Engineer: The target is an MD-2-related lipid-recognition domain-containing protein from Solanum.

Target sequence: MRINSDPIEYIVDIENASSKPAVIYCTIGQDVFKRVVLPGVGPNYIDCPITPQGDNKITCDIDLIVLGKLHVHFDLFNFERDRNNCDDGHFCSWEIQEEGVCMGSKTDCKLFFMWNK

Starting minibinder: HLTKDERKKLAIKMMILAVLIKQGLYTEKIEKDLSKAVEKVDASNPNLKTDLISKDGDIIHVTLKTEGDIGKLSIEKNGKTVKYEAPLKLKPQ

Folding the sequences together gives this model.
Amino acid sequence: MRINSDPIEYIVDIENASSKPAVIYCTIGQDVFKRVVLPGVGPNYIDCPITPQGDNKITCDIDLIVLGKLHVHFDLFNFERDRNNCDDGHFCSWEIQEEGVCMGSKTDCKLFFMWNK
Amino acid sequence: HLTKDERKKLAIKMMILAVLIKQGLYTEKIEKDLSKAVEKVDASNPNLKTDLISKDGDIIHVTLKTEGDIGKLSIEKNGKTVKYEAPLKLKPQ
């Protein structure tokens, strides 16, 4: 009998629909990763495994690189928040926009975080 | 309109500038010197190793290596290093 089953995981896609590069700093549990999310370049997939003992979330600081500071701090993924809001196959899509970061697209935005100054 | 090679070089320049700006290291001279270094990059197998000079005269060591479609960037100044990754695969136009 297997003690551990295969983990369930979600795939988060983050696309940059602005004209500026975005710099992200994210954590999943104790793991930290830093990426640049460039306009017109992709894909940017982040896998989040779901375990009974895990936080089951991806928390990010995202800067949109402009003059001045455009910044947001939020859960890019949170299993309890998002489990019924992602597309088939546990696929969650985010779009970086000039105004903020959107789950979905500009015409069908399910959750929106506006840039702070 | 930009060629595929020109788009790749622009993406590489944007990646490096974005991190330099986040680290508070941007100057117009740095952008000009970086642009010259990026122009020499082989777009089919991008690698870059160049030194830039900060506003205060410190040397900034910039290294970009590509593994598959992933750019791995290292920027070092005064013994401190930051590392970032970016996919560099261009979306179709």

Analyst: All structures and effects on binding discussed here are computed predictions, and none is a measurement.

Engineer: The first variant is Pro46Phe, in a binder loop where the proline has no steady contact with the target. What happens?

Analyst: It is predicted to be very harmful, and the binder no longer has a credible docked position. The contacts don't explain this. Proline restricts the backbone, so it may hold the loop in a shape the fold needs. The starting design remains the baseline.

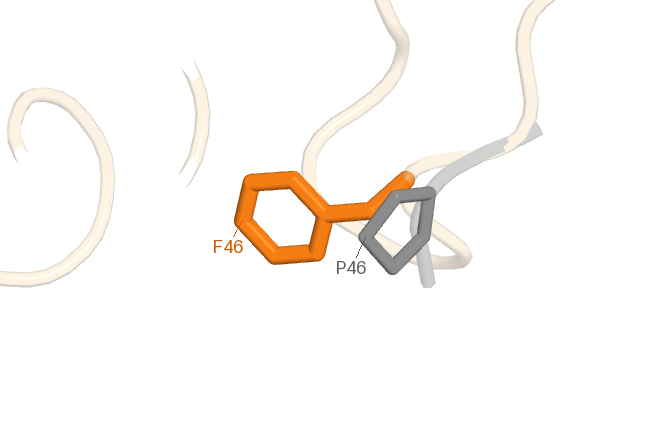
Pro46Phe laid onto the earlier pose, with the old side chain gray and the new one orange; target residues, blue in these close-ups, are too distant to appear here. Dashes in these pictures mark polar contacts in a single prediction; the description keeps to bonds found in a majority of the models.

Engineer: What about Val82Ile with Tyr84Leu, both in the binder's fourth strand? Val82 only grazes target Lys34, while Tyr84 lies against target Val23, Lys34, Arg35 and Val36.

Analyst: The pair is predicted to be severely harmful and is dropped. No reliable complex emerges. Losing the broad tyrosine ring seems the likelier cause, but this variant cannot separate the two mutations.

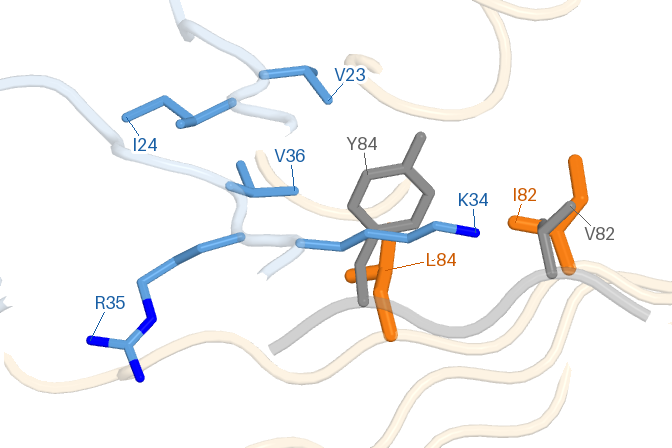
Val82Ile and Tyr84Leu with target Val23, Ile24, Lys34, Arg35 and Val36.

Engineer: In the binder's first helix, Ala11 just brushes target Leu38 and Val41. How does Ala11Val fare?

Analyst: It is predicted to be harmless, with no real gain, so alanine stays. Valine does pack against both residues, but extra hydrophobic contact at this spot apparently adds little.

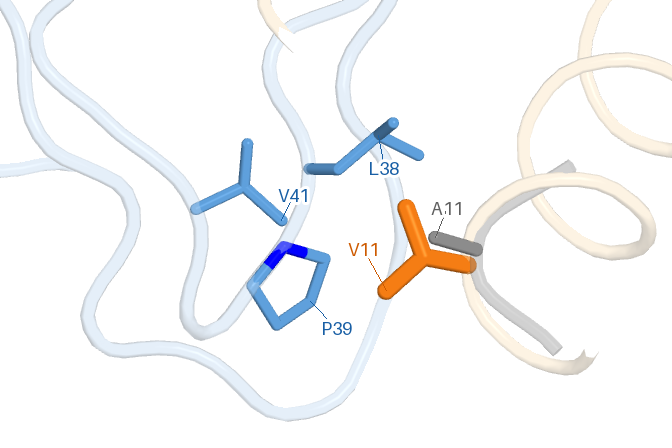
Ala11Val with target Leu38, Pro39 and Val41.

Engineer: Take Tyr84Glu alone, replacing the ring that rests on target Val23 and the stretch from Lys34 to Val36.

Analyst: That is predicted to do great harm, and the baseline keeps its tyrosine. The binder's placement becomes uncertain. Target Lys34 and Arg35 might look like partners for an acid, but glutamate probably cannot replace a flat ring covering the valines and the nonpolar stems of those basic side chains.

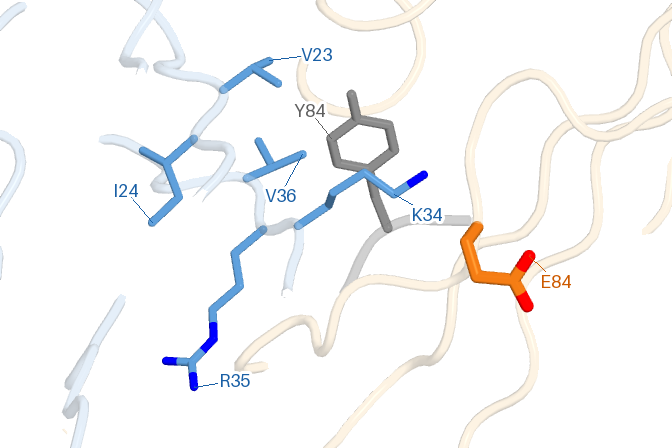
Tyr84Glu laid onto the earlier pose, with target Val23, Ile24, Lys34, Arg35 and Val36.

Engineer: Further along that binder strand, Pro87 rests against target Asn44. What does Pro87Asn do?

Analyst: It is predicted to be helpful and joins the baseline. Asn87 hydrogen-bonds to the backbone of target Gly42 and Pro43, and packs against Gly42. A small polar residue plausibly suits this loop's exposed backbone, and removing proline may also let the binder strand settle more easily.

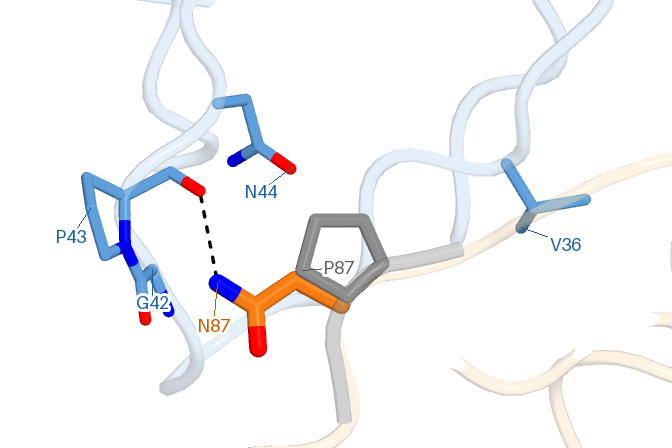
Pro87Asn with target Val36, Gly42, Pro43 and Asn44.

Engineer: And Val82Tyr, at the binder position that only skims target Lys34?

Analyst: The predicted effect is neutral, and the mutation is not adopted here. Tyr82 finds no lasting partner. Binder Asn87 gains contact with target Val41 but loses its hydrogen bond to Gly42, and binder Met14 leaves target Pro21. Position 82 seems to lie at the margin of the interface.

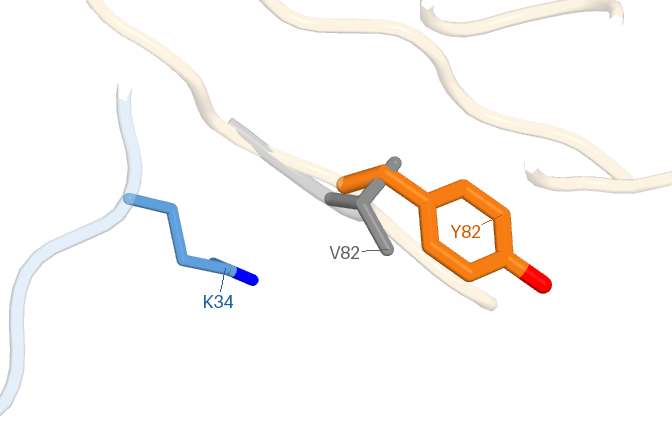
Val82Tyr with target Lys34.

Engineer: Suppose the binder's Tyr84, on its patch of target Val23, Lys34, Arg35 and Val36, is changed by Tyr84Thr.

Analyst: The prediction is strongly harmful, so the baseline stands. There is no dependable binding arrangement. Threonine favors strands and retains a hydroxyl, yet it is far shorter. Together with the glutamate result, this suggests that the ring's reach and area are what count.

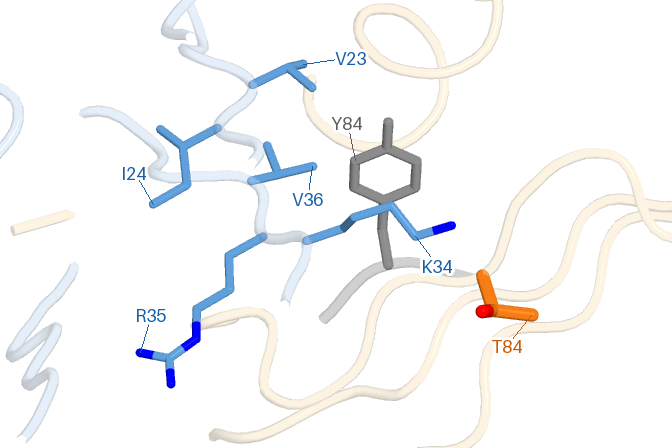
Tyr84Thr laid onto the earlier pose, with target Val23, Ile24, Lys34, Arg35 and Val36.

Engineer: Binder Met15, in the first helix, sits against target Val36 and Leu38. What comes of Met15Tyr?

Analyst: It is predicted to be harmless but no improvement, and methionine is retained. Tyr15 touches the same two residues, while binder Tyr84 loses contact with Val36. The ring may simply compete with its neighbor for the same surface.

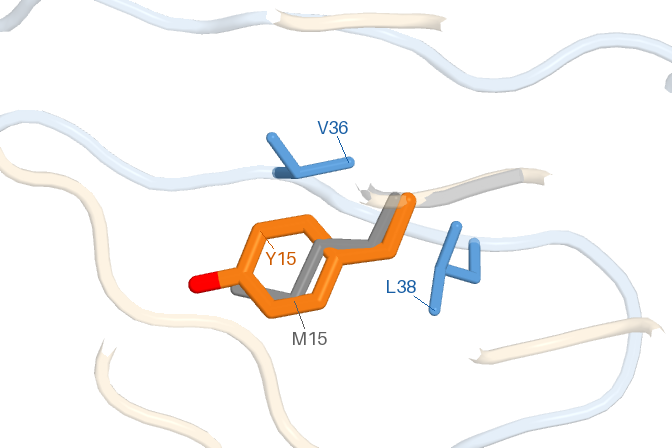
Met15Tyr with target Val36 and Leu38.

Engineer: How about Asn87Ser? The binder's asparagine hydrogen-bonds to the backbone of target Gly42 and Pro43.

Analyst: Predicted binding is essentially unchanged, and Asn87 stays. Serine makes only glancing contact with target Val36, Leu38 and Val41 through Asn44. Since it does about as well without those hydrogen bonds, the earlier gain may owe more to replacing proline with a small, adaptable residue.

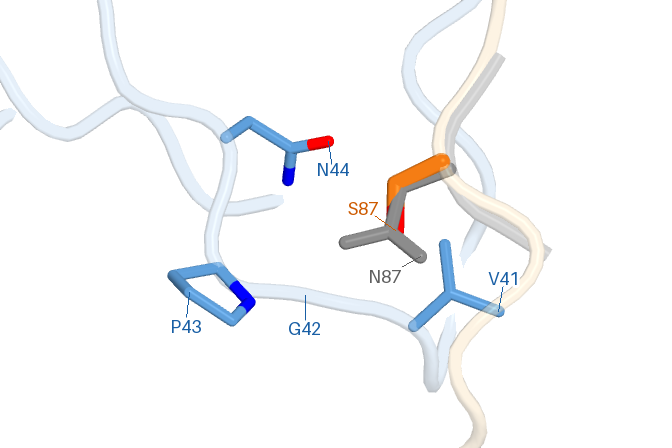
Asn87Ser with target Val41, Gly42, Pro43 and Asn44.

Engineer: Now Ala18Lys with Tyr84Ala. The binder's helical Ala18 nestles against target Pro21 and Ile65, and Tyr84 covers Val23 and Lys34 through Val36.

Analyst: Together they are predicted to be highly harmful, and neither is kept. No convincing docked structure results. A long, charged lysine could crowd that nonpolar spot, but removing Tyr84 may be enough by itself, so Ala18Lys cannot be judged separately.

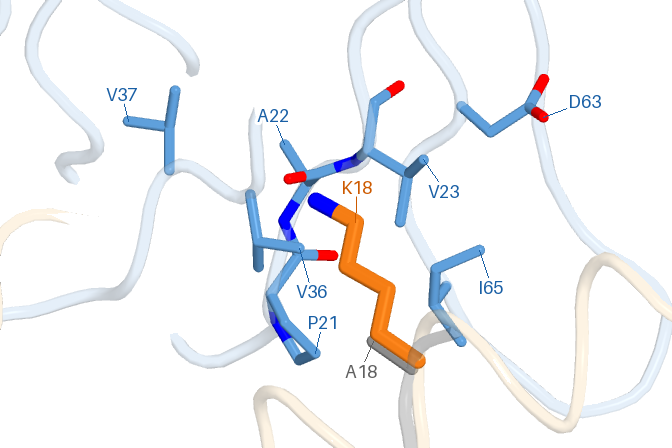
Ala18Lys laid onto the earlier pose, with target Pro21, Ala22, Val23, Val36, Val37, Asp63 and Ile65.

Engineer: In the binder's fourth strand, Ala86 touches target Val36. What is the effect of Ala86Ser?

Analyst: It is predicted to be harmless, without enough benefit to change the baseline. Serine preserves the packing and adds a hydrogen bond to the backbone of Val36. That bond may only repay the cost of taking a hydroxyl out of water.

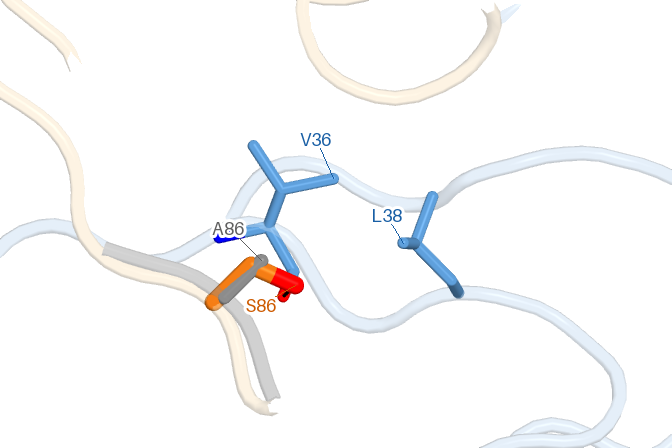
Ala86Ser with target Val36 and Leu38.

Engineer: Lys22Asp reverses a charge in the binder's first helix. The lysine packs against target Val23 and forms a salt bridge with Asp63, with the like-charged Lys69 close by.

Analyst: The reversal is predicted to be helpful and is carried forward. Asp22 forms a salt bridge and a backbone hydrogen bond with target Lys69, hydrogen-bonds to Tyr25, and packs against Val23, Asp63 and Ile65. These new polar links probably outweigh having the negative Asp63 nearby.

Engineer: Does the rest of the interface shift?

Analyst: Binder Val82, Tyr84 and Asn87 gain packing against target Lys34, Tyr25 and Val41, respectively. Binder Met14 loses target Pro21 and Pro39, and Met15 loses Leu38, so the benefit may involve a wider resettling.

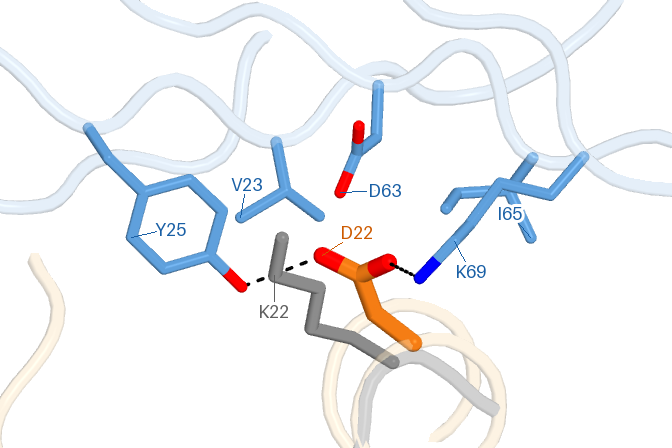
Lys22Asp with target Val23, Tyr25, Asp63, Ile65 and Lys69.

Engineer: On this baseline, binder Met15 packs only against target Val36. What does Met15Phe give?

Analyst: This mutation is predicted to be harmful and is discarded. Phe15 reaches both Val36 and Leu38, and binder Lys91 gains a backbone hydrogen bond with target Gly40. However, binder Asp22 loses its packing against target Asp63 and Ile65, and Val82 leaves Lys34. The rigid ring may nudge the helix aside. Tyrosine was tolerated before Asp22 arrived, so the cost could depend on the baseline.

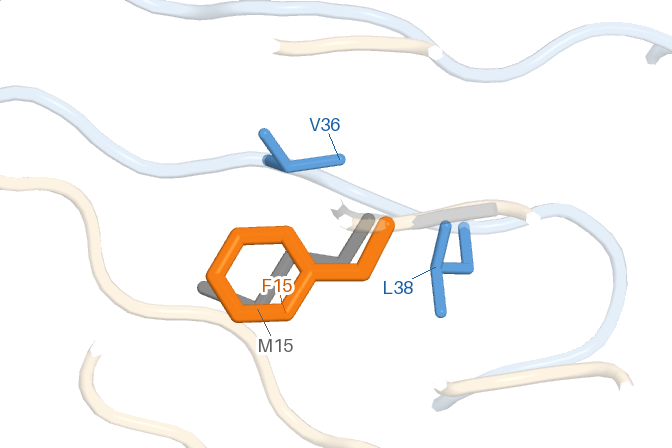
Met15Phe with target Val36 and Leu38.

Engineer: Lys83Glu reverses a charge in the binder's fourth strand, where the lysine scarcely meets target Lys34. Does it matter?

Analyst: It is predicted to make no appreciable difference, and Lys83 remains. Glutamate has the same faint contact. Opposite charges presumably offer little when the side chains hardly meet.

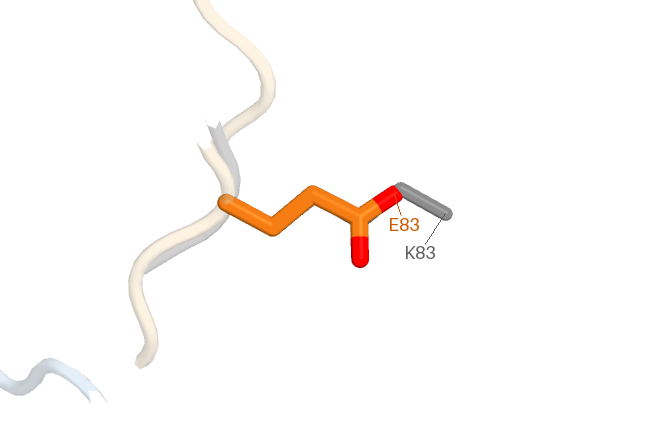
Lys83Glu, with no target residue near enough to be drawn.

Engineer: Consider Ile21Gln with Val82Tyr. The binder's helical Ile21 leans on target Ile65, and Val82 now packs against target Lys34.

Analyst: The combination is predicted to be helpful, and both mutations enter the baseline. Gln21 still packs against Ile65, Tyr82 has no stable target contact, and binder Met14 regains target Pro39. Glutamine may suit a partly exposed site, offering a nonpolar stem and a tip that favors water. Val82Tyr was neutral alone, but on an earlier baseline, so neither mutation can take sole credit.

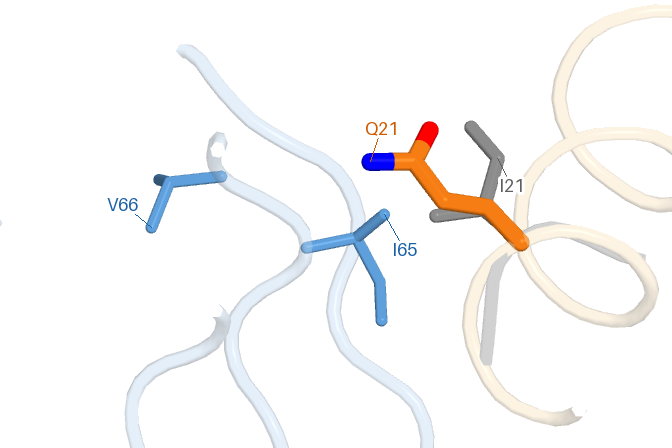
Ile21Gln with target Ile65 and Val66.

Engineer: What about Ala86Met with Leu90Ile? Binder Ala86 contacts target Val36, and Leu90, in the loop after the strand, lies against target Leu38 and Val41.

Analyst: The pair is predicted to be harmful, so both are left out. Met86 still touches Val36, but Ile90 holds only Val41. Binder Met14 loses target Pro39, and Asn87 loses Val41. In exchange, binder Lys89 makes a backbone hydrogen bond with target Gly42, while Lys91 forms a salt bridge with target Glu15 and packs against Gly40. These gains apparently do not repay the lost hydrophobic packing, though either mutation could be responsible.

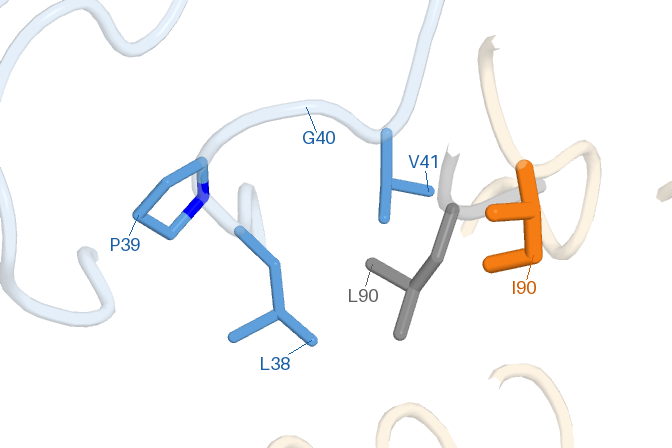
Leu90Ile with target Leu38, Pro39, Gly40 and Val41.

Engineer: Binder Val19, in the first helix, is barely within reach of target Val36. How does Val19Leu turn out?

Analyst: Harmful, according to the prediction, and valine stays. Leu19 packs against target Val23 and Val36, so the contacts alone don't account for the decline. It may crowd the area that binder Tyr84 occupies.

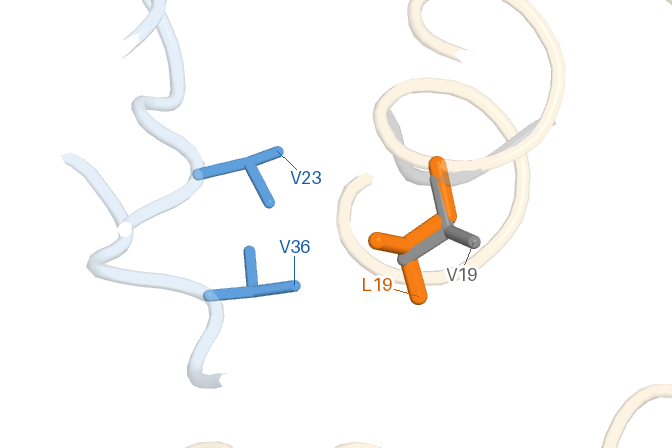
Val19Leu with target Val23 and Val36.

Engineer: Which design is best overall?

Analyst: The one carrying Ile21Gln, Lys22Asp, Val82Tyr and Pro87Asn. It is predicted to bind far better than the start, and its interface is modelled with confidence.

Final sequence: HLTKDERKKLAIKMMILAVLQDQGLYTEKIEKDLSKAVEKVDASNPNLKTDLISKDGDIIHVTLKTEGDIGKLSIEKNGKTYKYEANLKLKPQ

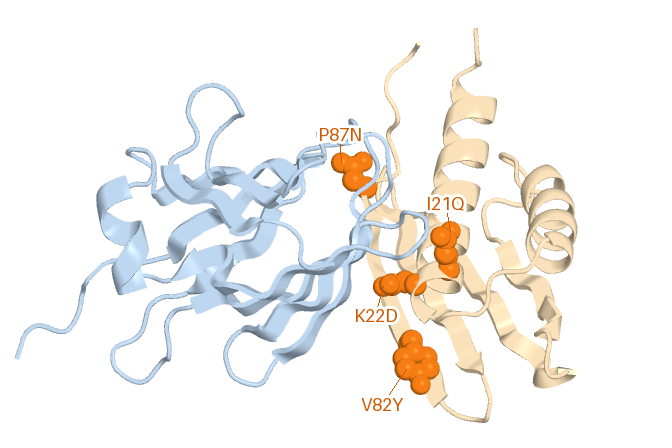
The whole final complex, with the target pale blue, the binder pale orange and side chains that differ from the start as orange spheres.

Engineer: So what does this target want from a binder?

Analyst: The predictions favor a strand and a helix working together. In the strand, binder Glu85 pairs backbone to backbone with target Lys34 and Val36, while Tyr84 lays its ring over target Val23, Tyr25 and Lys34. Position 86 does well with alanine or serine, and position 87 with asparagine or serine beside the target loop from Val41 to Asn44. Just beyond, binder Leu90 covers target Leu38 and Val41.

In the helix, the favored design sets Met14 against target Leu38 and Pro39, Met15 against Val36, a small Ala18 against Pro21, and Gln21 against Ile65. Position 22 prefers aspartate to lysine, engaging target Tyr25 and Lys69.

The predictions argue most strongly against replacing binder Tyr84 with a smaller, nonaromatic residue, or putting phenylalanine in place of Pro46. They also discourage Phe15, Leu19 and the pairing of Met86 with Ile90. Added contacts seem worthwhile only when the helix and strand can both still sit comfortably on the target.